The site on this virion structural protein is largely polar: its strands and loops mix acidic side chains with lysines, serines and threonines, and offer only scattered nonpolar surface. A binder has to make up for the water it displaces from these groups while accommodating both signs of charge.

Target sequence: MANAFLSETDKEIGTSAASVFTCPASTESTIIGLSVANRVTSQITVDVELDASGRTSGAEDKVFLVKDAPIPVGGTLVVVGGDQKVVMEPGDIIKVTSDTASSADVVLSHLDIT

Starting antibody Fv: VH: QVQLQESGPGLVKPSETLSLTCTVSGFDIGDYDNHWVRQAPGKGLEWLGVIGERGHAHYNTPFTSRLTISVDTSKNQFSLKLSSVTAADTAVYYCARENSDGLDHWGQGTLVTVSS VL: EIVLTQSPDFQSVTPKEKVTITCRASQSVNNLIHWYQQKPDQSPKLLIKHSAFPASGIPSRFSGSGSGTDFTLTINSLEAEDAATYYCQQHYKDLSTFGQGTKLEIK

Structure prediction before any mutation:
Amino acid sequence: MANAFLSETDKEIGTSAASVFTCPASTESTIIGLSVANRVTSQITVDVELDASGRTSGAEDKVFLVKDAPIPVGGTLVVVGGDQKVVMEPGDIIKVTSDTASSADVVLSHLDIT
Amino acid sequence: QVQLQESGPGLVKPSETLSLTCTVSGFDIGDYDNHWVRQAPGKGLEWLGVIGERGHAHYNTPFTSRLTISVDTSKNQFSLKLSSVTAADTAVYYCARENSDGLDHWGQGTLVTVSS
Amino acid sequence: EIVLTQSPDFQSVTPKEKVTITCRASQSVNNLIHWYQQKPDQSPKLLIKHSAFPASGIPSRFSGSGSGTDFTLTINSLEAEDAATYYCQQHYKDLSTFGQGTKLEIK
């Protein structure tokens, strides 16, 4: 059993959903931080989705951590932070989408246990 | 049962617009990203574009000036229009549903021939 | 643009043997590689998503591995029905590309 603290970054996310992190096979991942920054000169709205539709037993499968969440100019949305954690099973995906082209940057921190 | 079915004219004249419709059943088209992919005779797969759950379309770079993908959620259909076609656009055209980033269901494909 | 290069382009294979097909990406795609099987005159069929996760109903002889730039599709005990062309695909944000394909034929 091995533990690793890792981070994922993605920049200039736009209106096509970005798969920022996919939980690897044979791995349990815990999201310990997730922030989305507005890099443009107007307010944006973002969706952050946990896509668990690849699970054998997952009923619904795609849930929003936030939907249509506004991020003001110069602002950052902290989606996962503080005491909140998000546990991911193999094949789960974190997806981020904006209403505005090339407008959002993401940092996602996770602990992987193999 | 998830199904996708392409429909449209099998023959299109050069310089005209190729227009296809994909009718889906067994799922709500508004809950999934849906793709168009083509395959010229004897060649490999070529990704054309996608239309997402929010209704935004994204196109492969060579097609950005000629390709339009749109969706009609009330009819459970999405469509492709490719303008100014040439013989190089002769291909089998597939529609496909994306689920968890993979294209998990495909239509049977429809051959479109551009006569020159 | 991300280019996917498959190897080999063509392979003549013996039933019951292990077959390995590779896909190399021109830049990192993490594990966002999917594998498809296409038999003559048929639509492509999803085999493996996210490098390693079999699609529903796929026989256990098919497996995938890799991350970053180097990916492998493995058929552990080839069946005659596995003669087909195999494609890798990357899909990330508003861009997707397919590899050029690998054709397997039965000896």
């Amino acid at each position: 059993m091995a533990n690793a603290f890792l981070s994922e970054t993605d920049k200039e996310i736009g209106t096509s959903a970005a798969s920022v992190f996919t939980c690897p096979a044979s791995t349990e991942s815990t999201i310990i931080g997730l922030s989305v920054a507005n890099r443009v000169t107007s307010q944006i709205t973002v969706d952050v989705e946990l896509d668990a539709s690849g699970r054998t037993s997952g009923a619904e499968d795609k849930v929003f951590l936030v939907k249509d969440a506004p991020i003001p100019v110069g602002g950052t949305l902290v989606v996962v932070g503080g005491d909140q954690k998000v546990v991911m099973e193999p094949g789960d995906i974190i997806k981020v989408t904006s209403d505005t082209a090339s407008s959002a940057d993401v940092v996602l921190s996770h602990l992987d246990i193999t | 049962q998830v199904q996708l079915q392409e429909s449209g004219p099998g023959l299109v004249k050069p310089s005209e617009t190729l227009s296809l419709t994909c009718t889906v059943s067994g799922f709500d088209i508004g809950d999934y990203d849906n793709h168009w992919v083509r395959q010229a005779p004897g060649k490999g797969l070529e990704w054309l574009g996608v239309i997402g759950e929010r209704g935004h379309a994204h196109y492969n770079t060579p097609f950005t000036s000629r390709l339009t993908i749109s969706v009609d959620t009330s009819k459970n259909q999405f469509s492709l229009k490719l303008s100014s076609v040439t013989a190089a656009d002769t291909a089998v055209y597939y529609c496909a549903r994306e689920n968890s980033d993979g294209l998990d269901h495909w239509g049977q494909g429809t051959l479109v021939t551009v006569s020159s | 643009e991300i280019v996917l290069t498959q190897s080999p382009d063509f392979q003549s294979v013996t039933p019951k043997e292990k077959v390995t097909i590779t896909c190399r990406a021109s830049q990192s795609v993490n594990n966002l590689i999917h594998w498809y099987q296409q038999k003559p005159d048929q639509s492509p069929k999803l085999l493996i998503k996210h490098s390693a996760f079999p699609a529903s109903g796929i026989p256990s002889r098919f497996s995938g591995s890799g991350s970053g730039t180097d990916f492998t599709l493995t058929i552990n005990s080839l069946e005659a029905e596995d003669a087909a062309t195999y494609y890798c695909q990357q899909h990330y944000k508003d861009l997707s590309t397919f590899g050029q394909g690998t054709k397997l034929e039965i000896k």

H: and L: mark the antibody's heavy and light chains, and unprefixed residues belong to the target. Numbering runs sequentially along each chain. Every structure and outcome here comes from computation, and none from a laboratory measurement.

## Variant 1

Q: H:Asp101 in CDR-H3 hydrogen-bonds to Ser19 and forms a salt bridge with Lys95, while L:His50 in CDR-L2 rests against Thr22 and Ile93. What happens with leucine in place of H:Asp101 and phenylalanine in place of L:His50?

A: Predicted affinity is far lower than for the starting design, and no reliable binding geometry emerges. Depriving Lys95 of its partner is a plausible cause, though either replacement could be responsible.

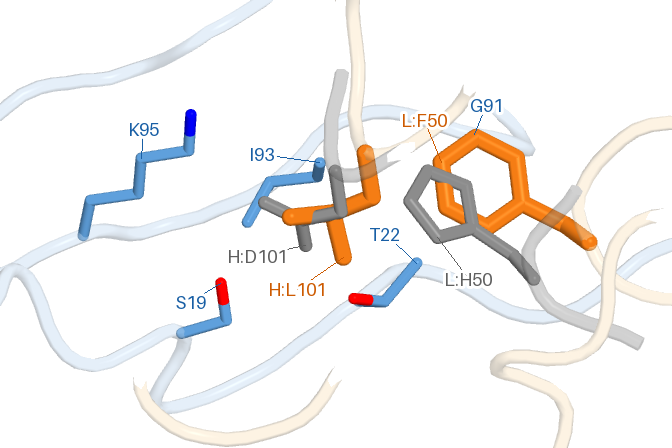
Leucine in place of H:Asp101 and phenylalanine in place of L:His50, with old side chains gray, new ones orange, and target residues including Ser19, Thr22, Ile93 and Lys95 blue. Each close-up shows one of several predicted models, with close polar atoms joined by dashes; a bond that most other predictions lack is treated as absent in the text.

## Variant 2

Q: H:Asn99 in CDR-H3 grazes Ser53 and Lys62, and the framework residue L:Lys49 makes no lasting target contact. What about proline in place of H:Asn99 and serine in place of L:Lys49?

A: The variant comes out far behind the starting design in the prediction and cannot be placed with confidence. The old contacts do not explain this, although proline might distort the loop.

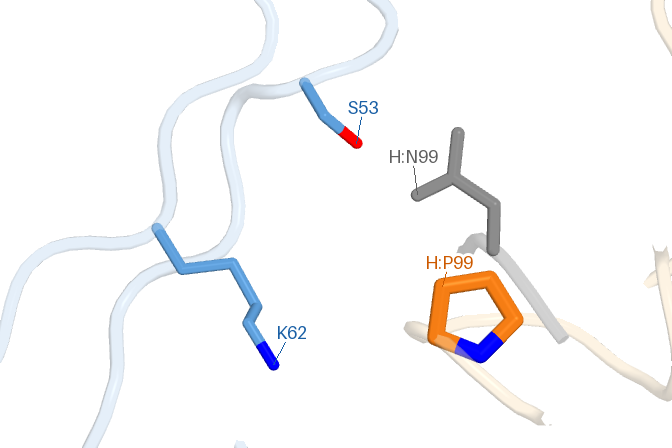
Proline in place of H:Asn99, near Ser53 and Lys62.

## Variant 3

Q: H:Tyr32 in CDR-H1 brushes Lys62. L:Lys93 in CDR-L3 pairs with Asp10, makes backbone-mediated hydrogen bonds with Lys11 and Ser16, and touches Ala18. How do aspartate in place of H:Tyr32 and asparagine in place of L:Lys93 fare?

A: They are expected to reduce affinity greatly. The modelled complex is uncertain, and losing the positive charge beside Asp10 may be part of the reason.

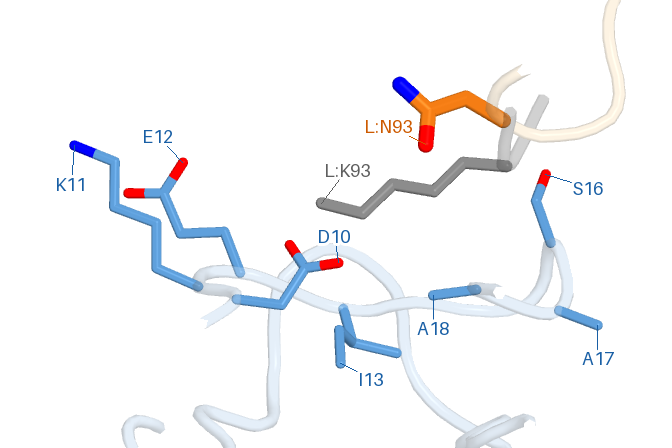
Asparagine in place of L:Lys93, near Asp10, Lys11, Ser16 and Ala18.

## Variant 4

Q: In CDR-H2, H:Arg54 forms salt bridges with Asp47 and Asp68, and H:His58 lies against Thr15 and Ser16, hydrogen-bonding to both. What follows from alanine in place of H:Arg54 and phenylalanine in place of H:His58?

A: This variant is predicted to bind much more weakly, with no dependable arrangement on the target. Neither new side chain can make the old polar interactions, so both may contribute.

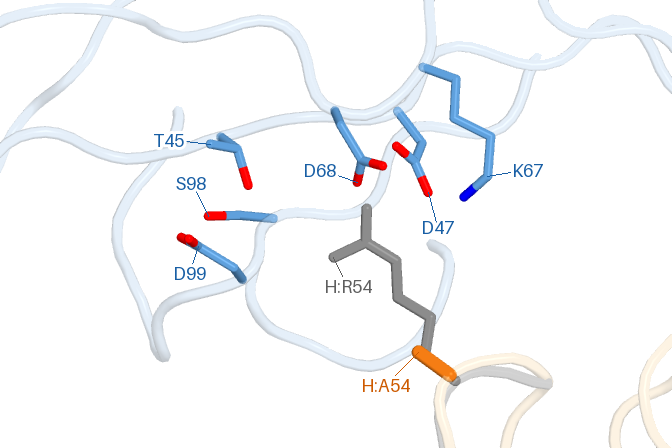
Alanine in place of H:Arg54, near Asp47 and Asp68.

## Variant 5

Q: H:Asp101 pairs with Lys95, and L:Lys93 with Asp10. What is the effect of tryptophan in place of H:Asp101 and methionine in place of L:Lys93?

A: Predicted affinity falls far below that of the starting design, and the new contacts cannot be assigned reliably. Nonpolar bulk seems a poor substitute for these charge pairs, though their separate worth is unknown.

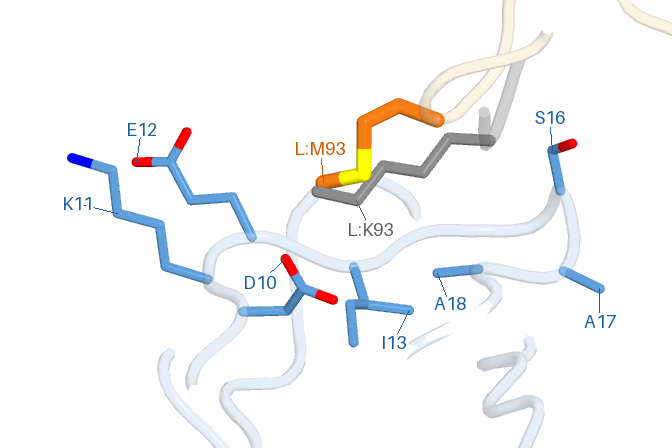
Methionine in place of L:Lys93, near Asp10, Lys11 and Ala18.

## Variant 6

Q: H:Arg54 bridges Asp47 and Asp68. What does lysine in place of H:Arg54 do on its own?

A: Predicted affinity is about the same, so the starting design remains the best design so far. Lysine keeps both salt bridges, although it sits near the like charge of Lys67. Either cation appears to suit this acidic patch.

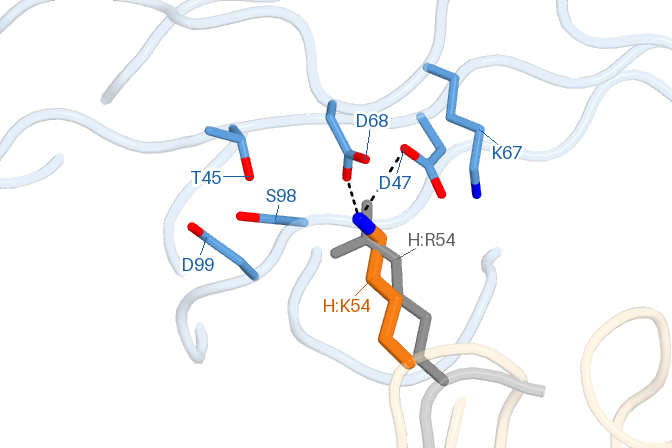
Lysine in place of H:Arg54, near Asp47, Lys67 and Asp68.

## Variant 7

Q: H:His56 in CDR-H2 leans on Thr15, and H:Asn99 only just reaches Ser53 and Lys62. What happens with phenylalanine in place of H:His56 and glutamine in place of H:Asn99?

A: The variant is predicted to bind more tightly and becomes the best design so far. H:Phe56 contacts Asp99 as well as Thr15, and H:Gln99 settles against Ser53. Elsewhere, the H:Asp31 backbone hydrogen-bonds to Lys62, and H:Arg54 gains packing with Asp47 and Thr97. The slightly larger side chains may fill the interface better, but neither can be credited alone.

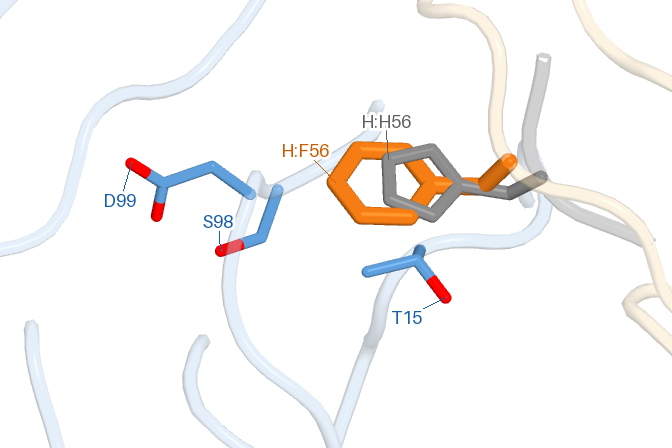
Phenylalanine in place of H:His56, near Thr15 and Asp99.

## Variant 8

Q: H:Tyr32 now rests on Lys62, while H:His58 touches and hydrogen-bonds to Thr15 and Ser16. What about tryptophan in place of H:Tyr32 and serine in place of H:His58?

A: The pair comes out about level in the prediction and is not kept. Tryptophan covers Ser53 and Lys62, whereas serine retains only the bond to Ser16, and some contacts elsewhere lapse. A gain at one position may offset a loss at the other.

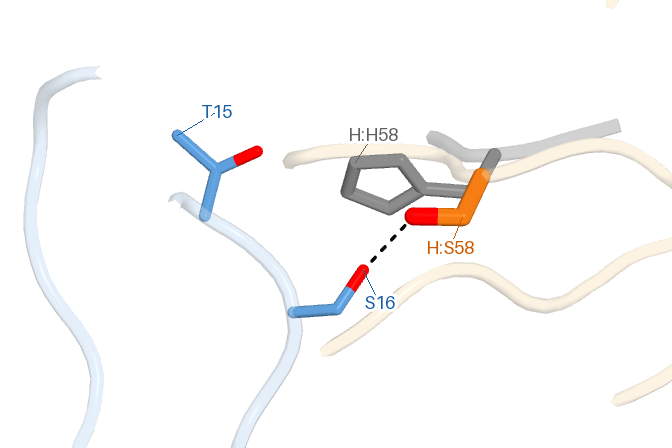
Serine in place of H:His58, near Thr15 and Ser16.

## Variant 9

Q: L:Phe53 in CDR-L2 sits against Pro24, Ala25, Pro90 and Gly91. How does tyrosine in place of L:Phe53 compare?

A: It is expected to reduce affinity. Tyrosine hydrogen-bonds to the backbones of Thr56 and Pro90 but leaves Pro24 and Ala25, and the L:Asp94 backbone loses its bond to Ser16. The new hydrogen bonds probably fail to repay the lost nonpolar packing and the cost of stripping water from a hydroxyl.

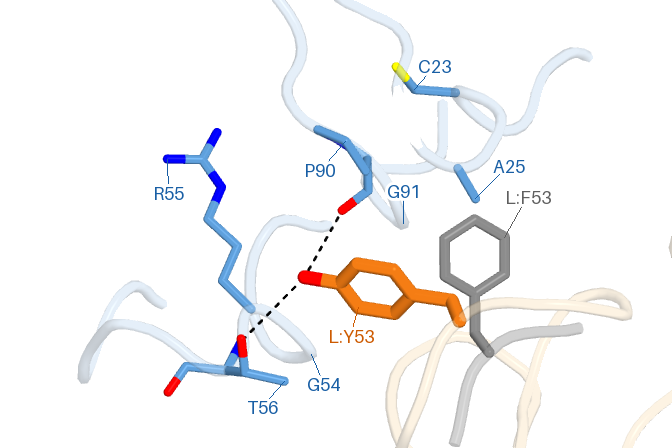
Tyrosine in place of L:Phe53, near Ala25, Thr56, Pro90 and Gly91.

## Variant 10

Q: H:Tyr32 lies against Lys62. What results from serine in place of H:Tyr32?

A: The variant comes out behind in the prediction. Serine makes no lasting target contact, and the contacts of H:Gln99 with Ser53, L:Tyr92 with Asp10 and L:Lys93 with Ala18 disappear. A large ring here may both cover Lys62 and support neighbouring loops, consistent with the tolerance of tryptophan.

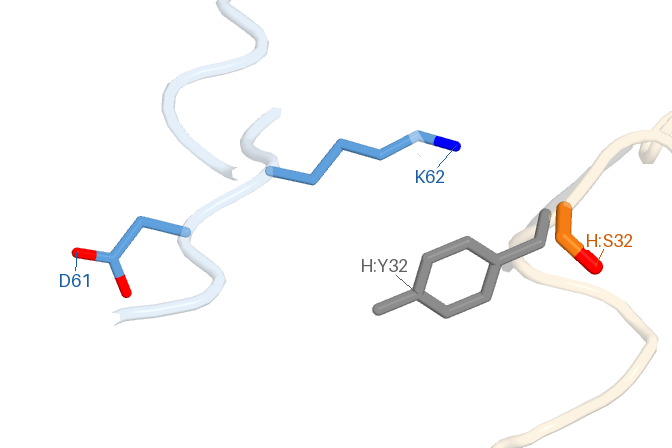
Serine in place of H:Tyr32, near Asp61 and Lys62.

## Variant 11

Q: Besides its salt bridges, H:Arg54 now hydrogen-bonds to Thr45 and lies against Asp47, Thr97 and Asp99. What does lysine in place of H:Arg54 do in this setting?

A: Predicted affinity hardly changes, and arginine stays. Lysine gives up the Thr45 bond but preserves the packing and the bridges to Asp47 and Asp68, suggesting that charge and reach matter most.

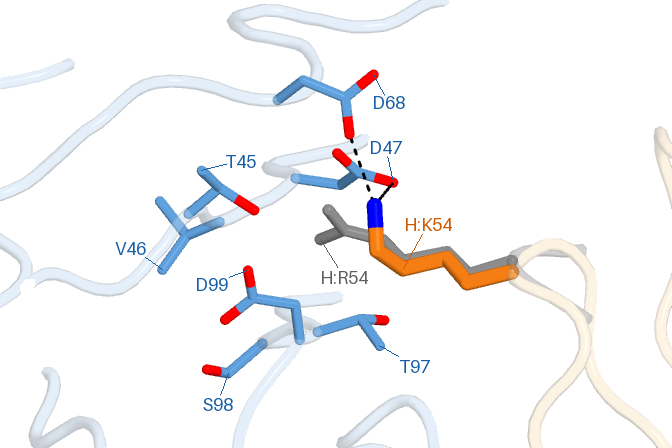
Lysine in place of H:Arg54, near Thr45, Asp47, Asp68 and Thr97.

## Variant 12

Q: H:Phe56 contacts Thr15 and Asp99. What is the effect of tyrosine in place of H:Phe56?

A: The variant is predicted to bind about as tightly, and phenylalanine is retained. Tyrosine keeps Thr15 but loses Asp99, while the L:Lys93 backbone gains a bond to Ser16. Either ring seems adequate against Thr15.

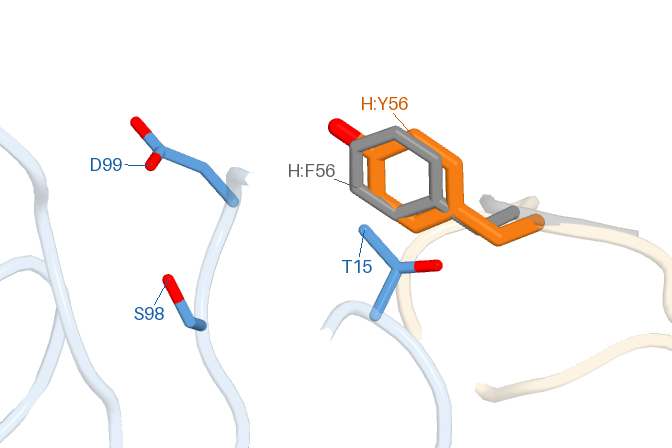
Tyrosine in place of H:Phe56, near Thr15 and Asp99.

## Variant 13

Q: H:Gly52 in CDR-H2 has no persistent contact with the target. What happens with tyrosine in place of H:Gly52?

A: Predicted affinity is higher, making this the best design so far. Tyrosine lies over Ser16 and Ala17 and hydrogen-bonds to Ser16, while H:Arg54 gains a bond to the Ser98 backbone. Filling unused space probably outweighs the losses elsewhere, which include light-chain hydrogen bonds to Asp10 and Lys11.

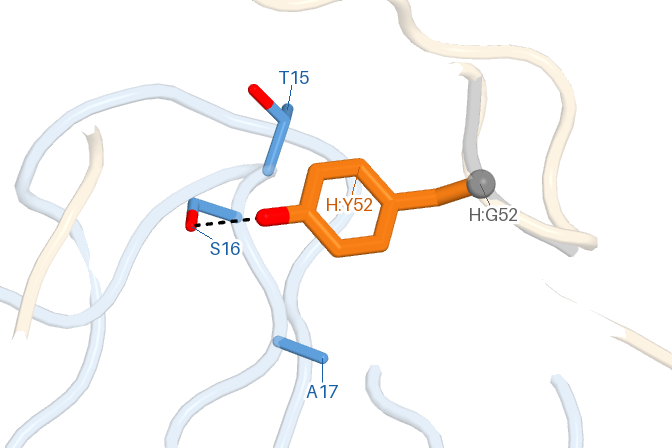
Tyrosine in place of H:Gly52, near Thr15, Ser16 and Ala17.

## Variant 14

Q: H:Glu53 in CDR-H2 pairs with Lys62 but lies close to the like charge of Glu49, and L:Asn30 in CDR-L1 has no regular target partner. How do tyrosine in place of H:Glu53 and arginine in place of L:Asn30 fare?

A: Together they are expected to enhance affinity, and both are carried forward. H:Tyr53 hydrogen-bonds to Asp47 and rests on Phe64. L:Arg30 forms a salt bridge with Asp10 and bonds to the Thr9 backbone, and H:Ser100 gains a bond to Asp51. Relieved repulsion, aromatic packing and the new charge pair could each contribute.

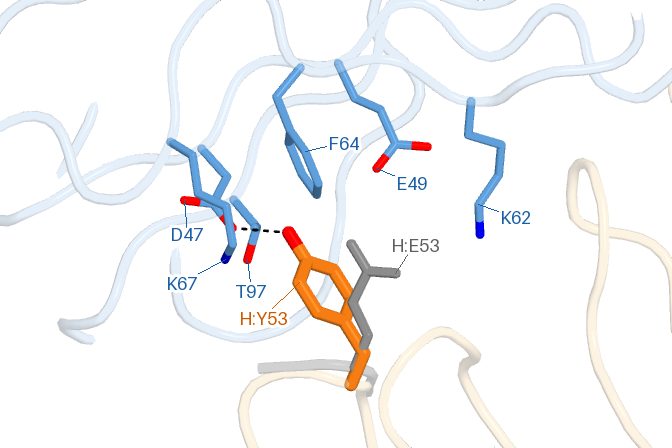
Tyrosine in place of H:Glu53, near Asp47, Glu49, Lys62 and Phe64.

## Variant 15

Q: H:Tyr32 no longer touches the target consistently, and H:Tyr52 covers Ser16 and Ala17. What about threonine in place of H:Tyr32 and glutamate in place of H:Tyr52?

A: The variant is predicted to bind more weakly. Threonine finds no lasting partner, while glutamate hydrogen-bonds to Ser16 and the Ala17 backbone. The salt bridge from H:Glu98 to Lys95 and the bond from H:Gln99 to Ser53 are lost. The cost may come from burying a carboxylate where a ring sat, or from removing loop support by H:Tyr32.

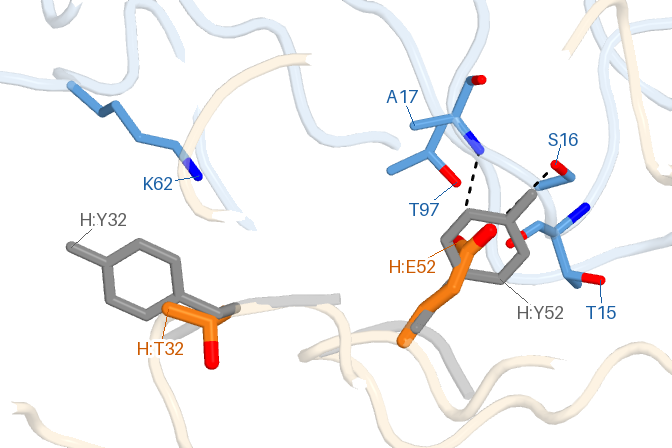
Glutamate in place of H:Tyr52 and threonine in place of H:Tyr32, with Ser16, Ala17 and Lys62.

## Variant 16

Q: H:Tyr53 engages Asp47 and Phe64, while H:Arg54 bridges Asp47 and Asp68 and bonds to Thr45 and the Thr97 backbone. What follows from leucine in place of H:Tyr53 and methionine in place of H:Arg54?

A: In the prediction, this pair comes out behind. Leucine only skims Lys62 and Phe64, and methionine lies along Asp47, Thr97, Ser98 and Asp99. Such packing apparently cannot make up for the lost ring and polar interactions.

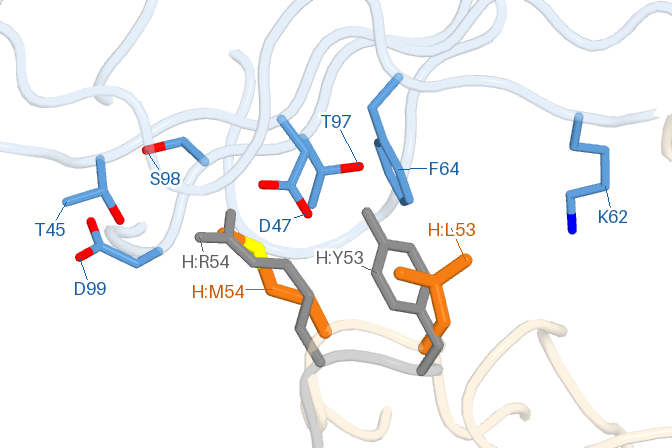
Leucine in place of H:Tyr53 and methionine in place of H:Arg54, near Asp47, Phe64 and Thr97.

## Variant 17

Q: H:Arg54 pairs with Asp47 and Asp68, and L:Asp94 in CDR-L3 hydrogen-bonds to Ser16. What happens with lysine in place of H:Arg54 and glutamate in place of L:Asp94?

A: Predicted affinity is essentially unchanged, and neither replacement is kept. Lysine again holds both salt bridges while lying near Lys67, and glutamate touches Ser16 without the hydrogen bond. Conserving both charges probably limits the effect.

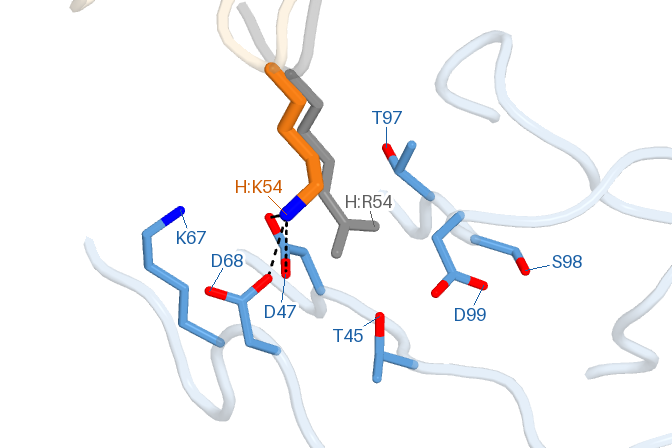
Lysine in place of H:Arg54, with Asp47, Lys67 and Asp68.

## Variant 18

Q: H:Arg54 bridges Asp47 and Asp68, and H:Phe56 rests on Thr15 and Asp99. How do isoleucine in place of H:Arg54 and tyrosine in place of H:Phe56 compare?

A: Predicted affinity is far lower. Isoleucine touches only Thr15, while tyrosine keeps Thr15 and bonds to the Asp99 backbone. Because this tyrosine alone made little difference in an earlier background, the lost salt bridges are the likelier cause.

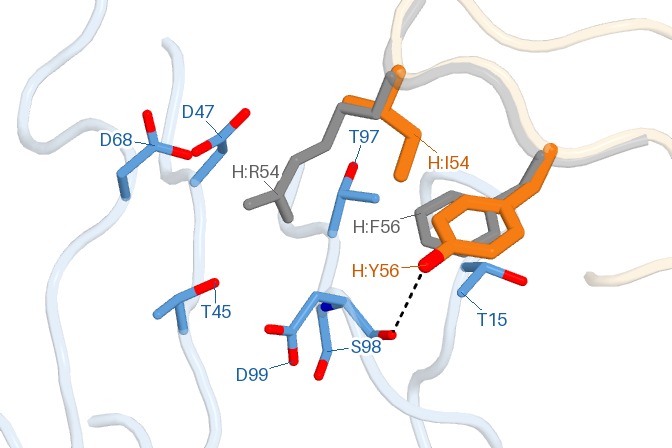
Isoleucine in place of H:Arg54 and tyrosine in place of H:Phe56, with Thr15, Asp47, Asp68 and Asp99.

## What the predictions favor

The best design overall is variant 14: VH: QVQLQESGPGLVKPSETLSLTCTVSGFDIGDYDNHWVRQAPGKGLEWLGVIYYRGFAHYNTPFTSRLTISVDTSKNQFSLKLSSVTAADTAVYYCAREQSDGLDHWGQGTLVTVSS VL: EIVLTQSPDFQSVTPKEKVTITCRASQSVRNLIHWYQQKPDQSPKLLIKHSAFPASGIPSRFSGSGSGTDFTLTINSLEAEDAATYYCQQHYKDLSTFGQGTKLEIK

It carries H:Tyr52, H:Tyr53, H:Phe56, H:Gln99 and L:Arg30. Its interface is modelled with confidence, and it is predicted to bind far more tightly than the starting design.

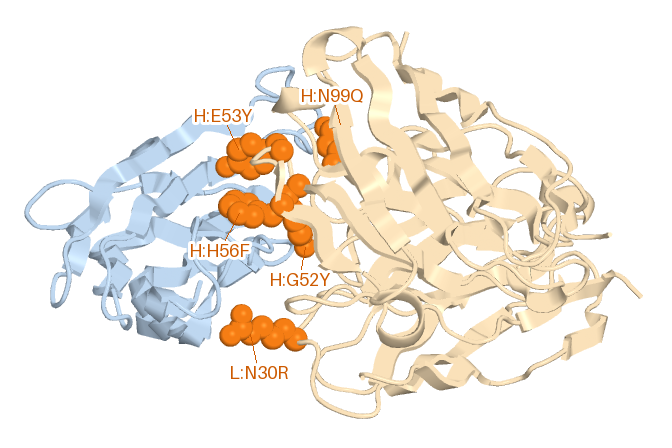
The whole final complex, with the target pale blue, the binder pale orange and the side chains that differ from the start as orange spheres.

The predictions favor a binder that meets the target's charges with opposite ones. The clearest case is H:54, where arginine or lysine reaches Asp47 and Asp68. The favored design also sets H:Glu98 and H:Asp101 against Lys95, and L:Arg30 and L:Lys93 against Asp10, although no variant isolates these pairs.

Around the charges, the predictions favor rings: tyrosine at H:52 over Ser16 and Ala17, tyrosine at H:53 against Phe64 and Asp47, phenylalanine or tyrosine at H:56 on Thr15, and phenylalanine at L:53 on the patch around Pro24 and Pro90. A large aromatic also suits H:32, perhaps indirectly, and the neutral polar H:Gln99 and H:Ser100 suit Ser53.

The changes to avoid are those that accompany lower predicted affinity: uncharged side chains at H:54, H:101 or L:93, small ones at H:32, tyrosine at L:53, and possibly proline at H:99. A new hydrogen bond is not reason enough to give up good nonpolar packing or the salt bridges to Asp47 and Asp68.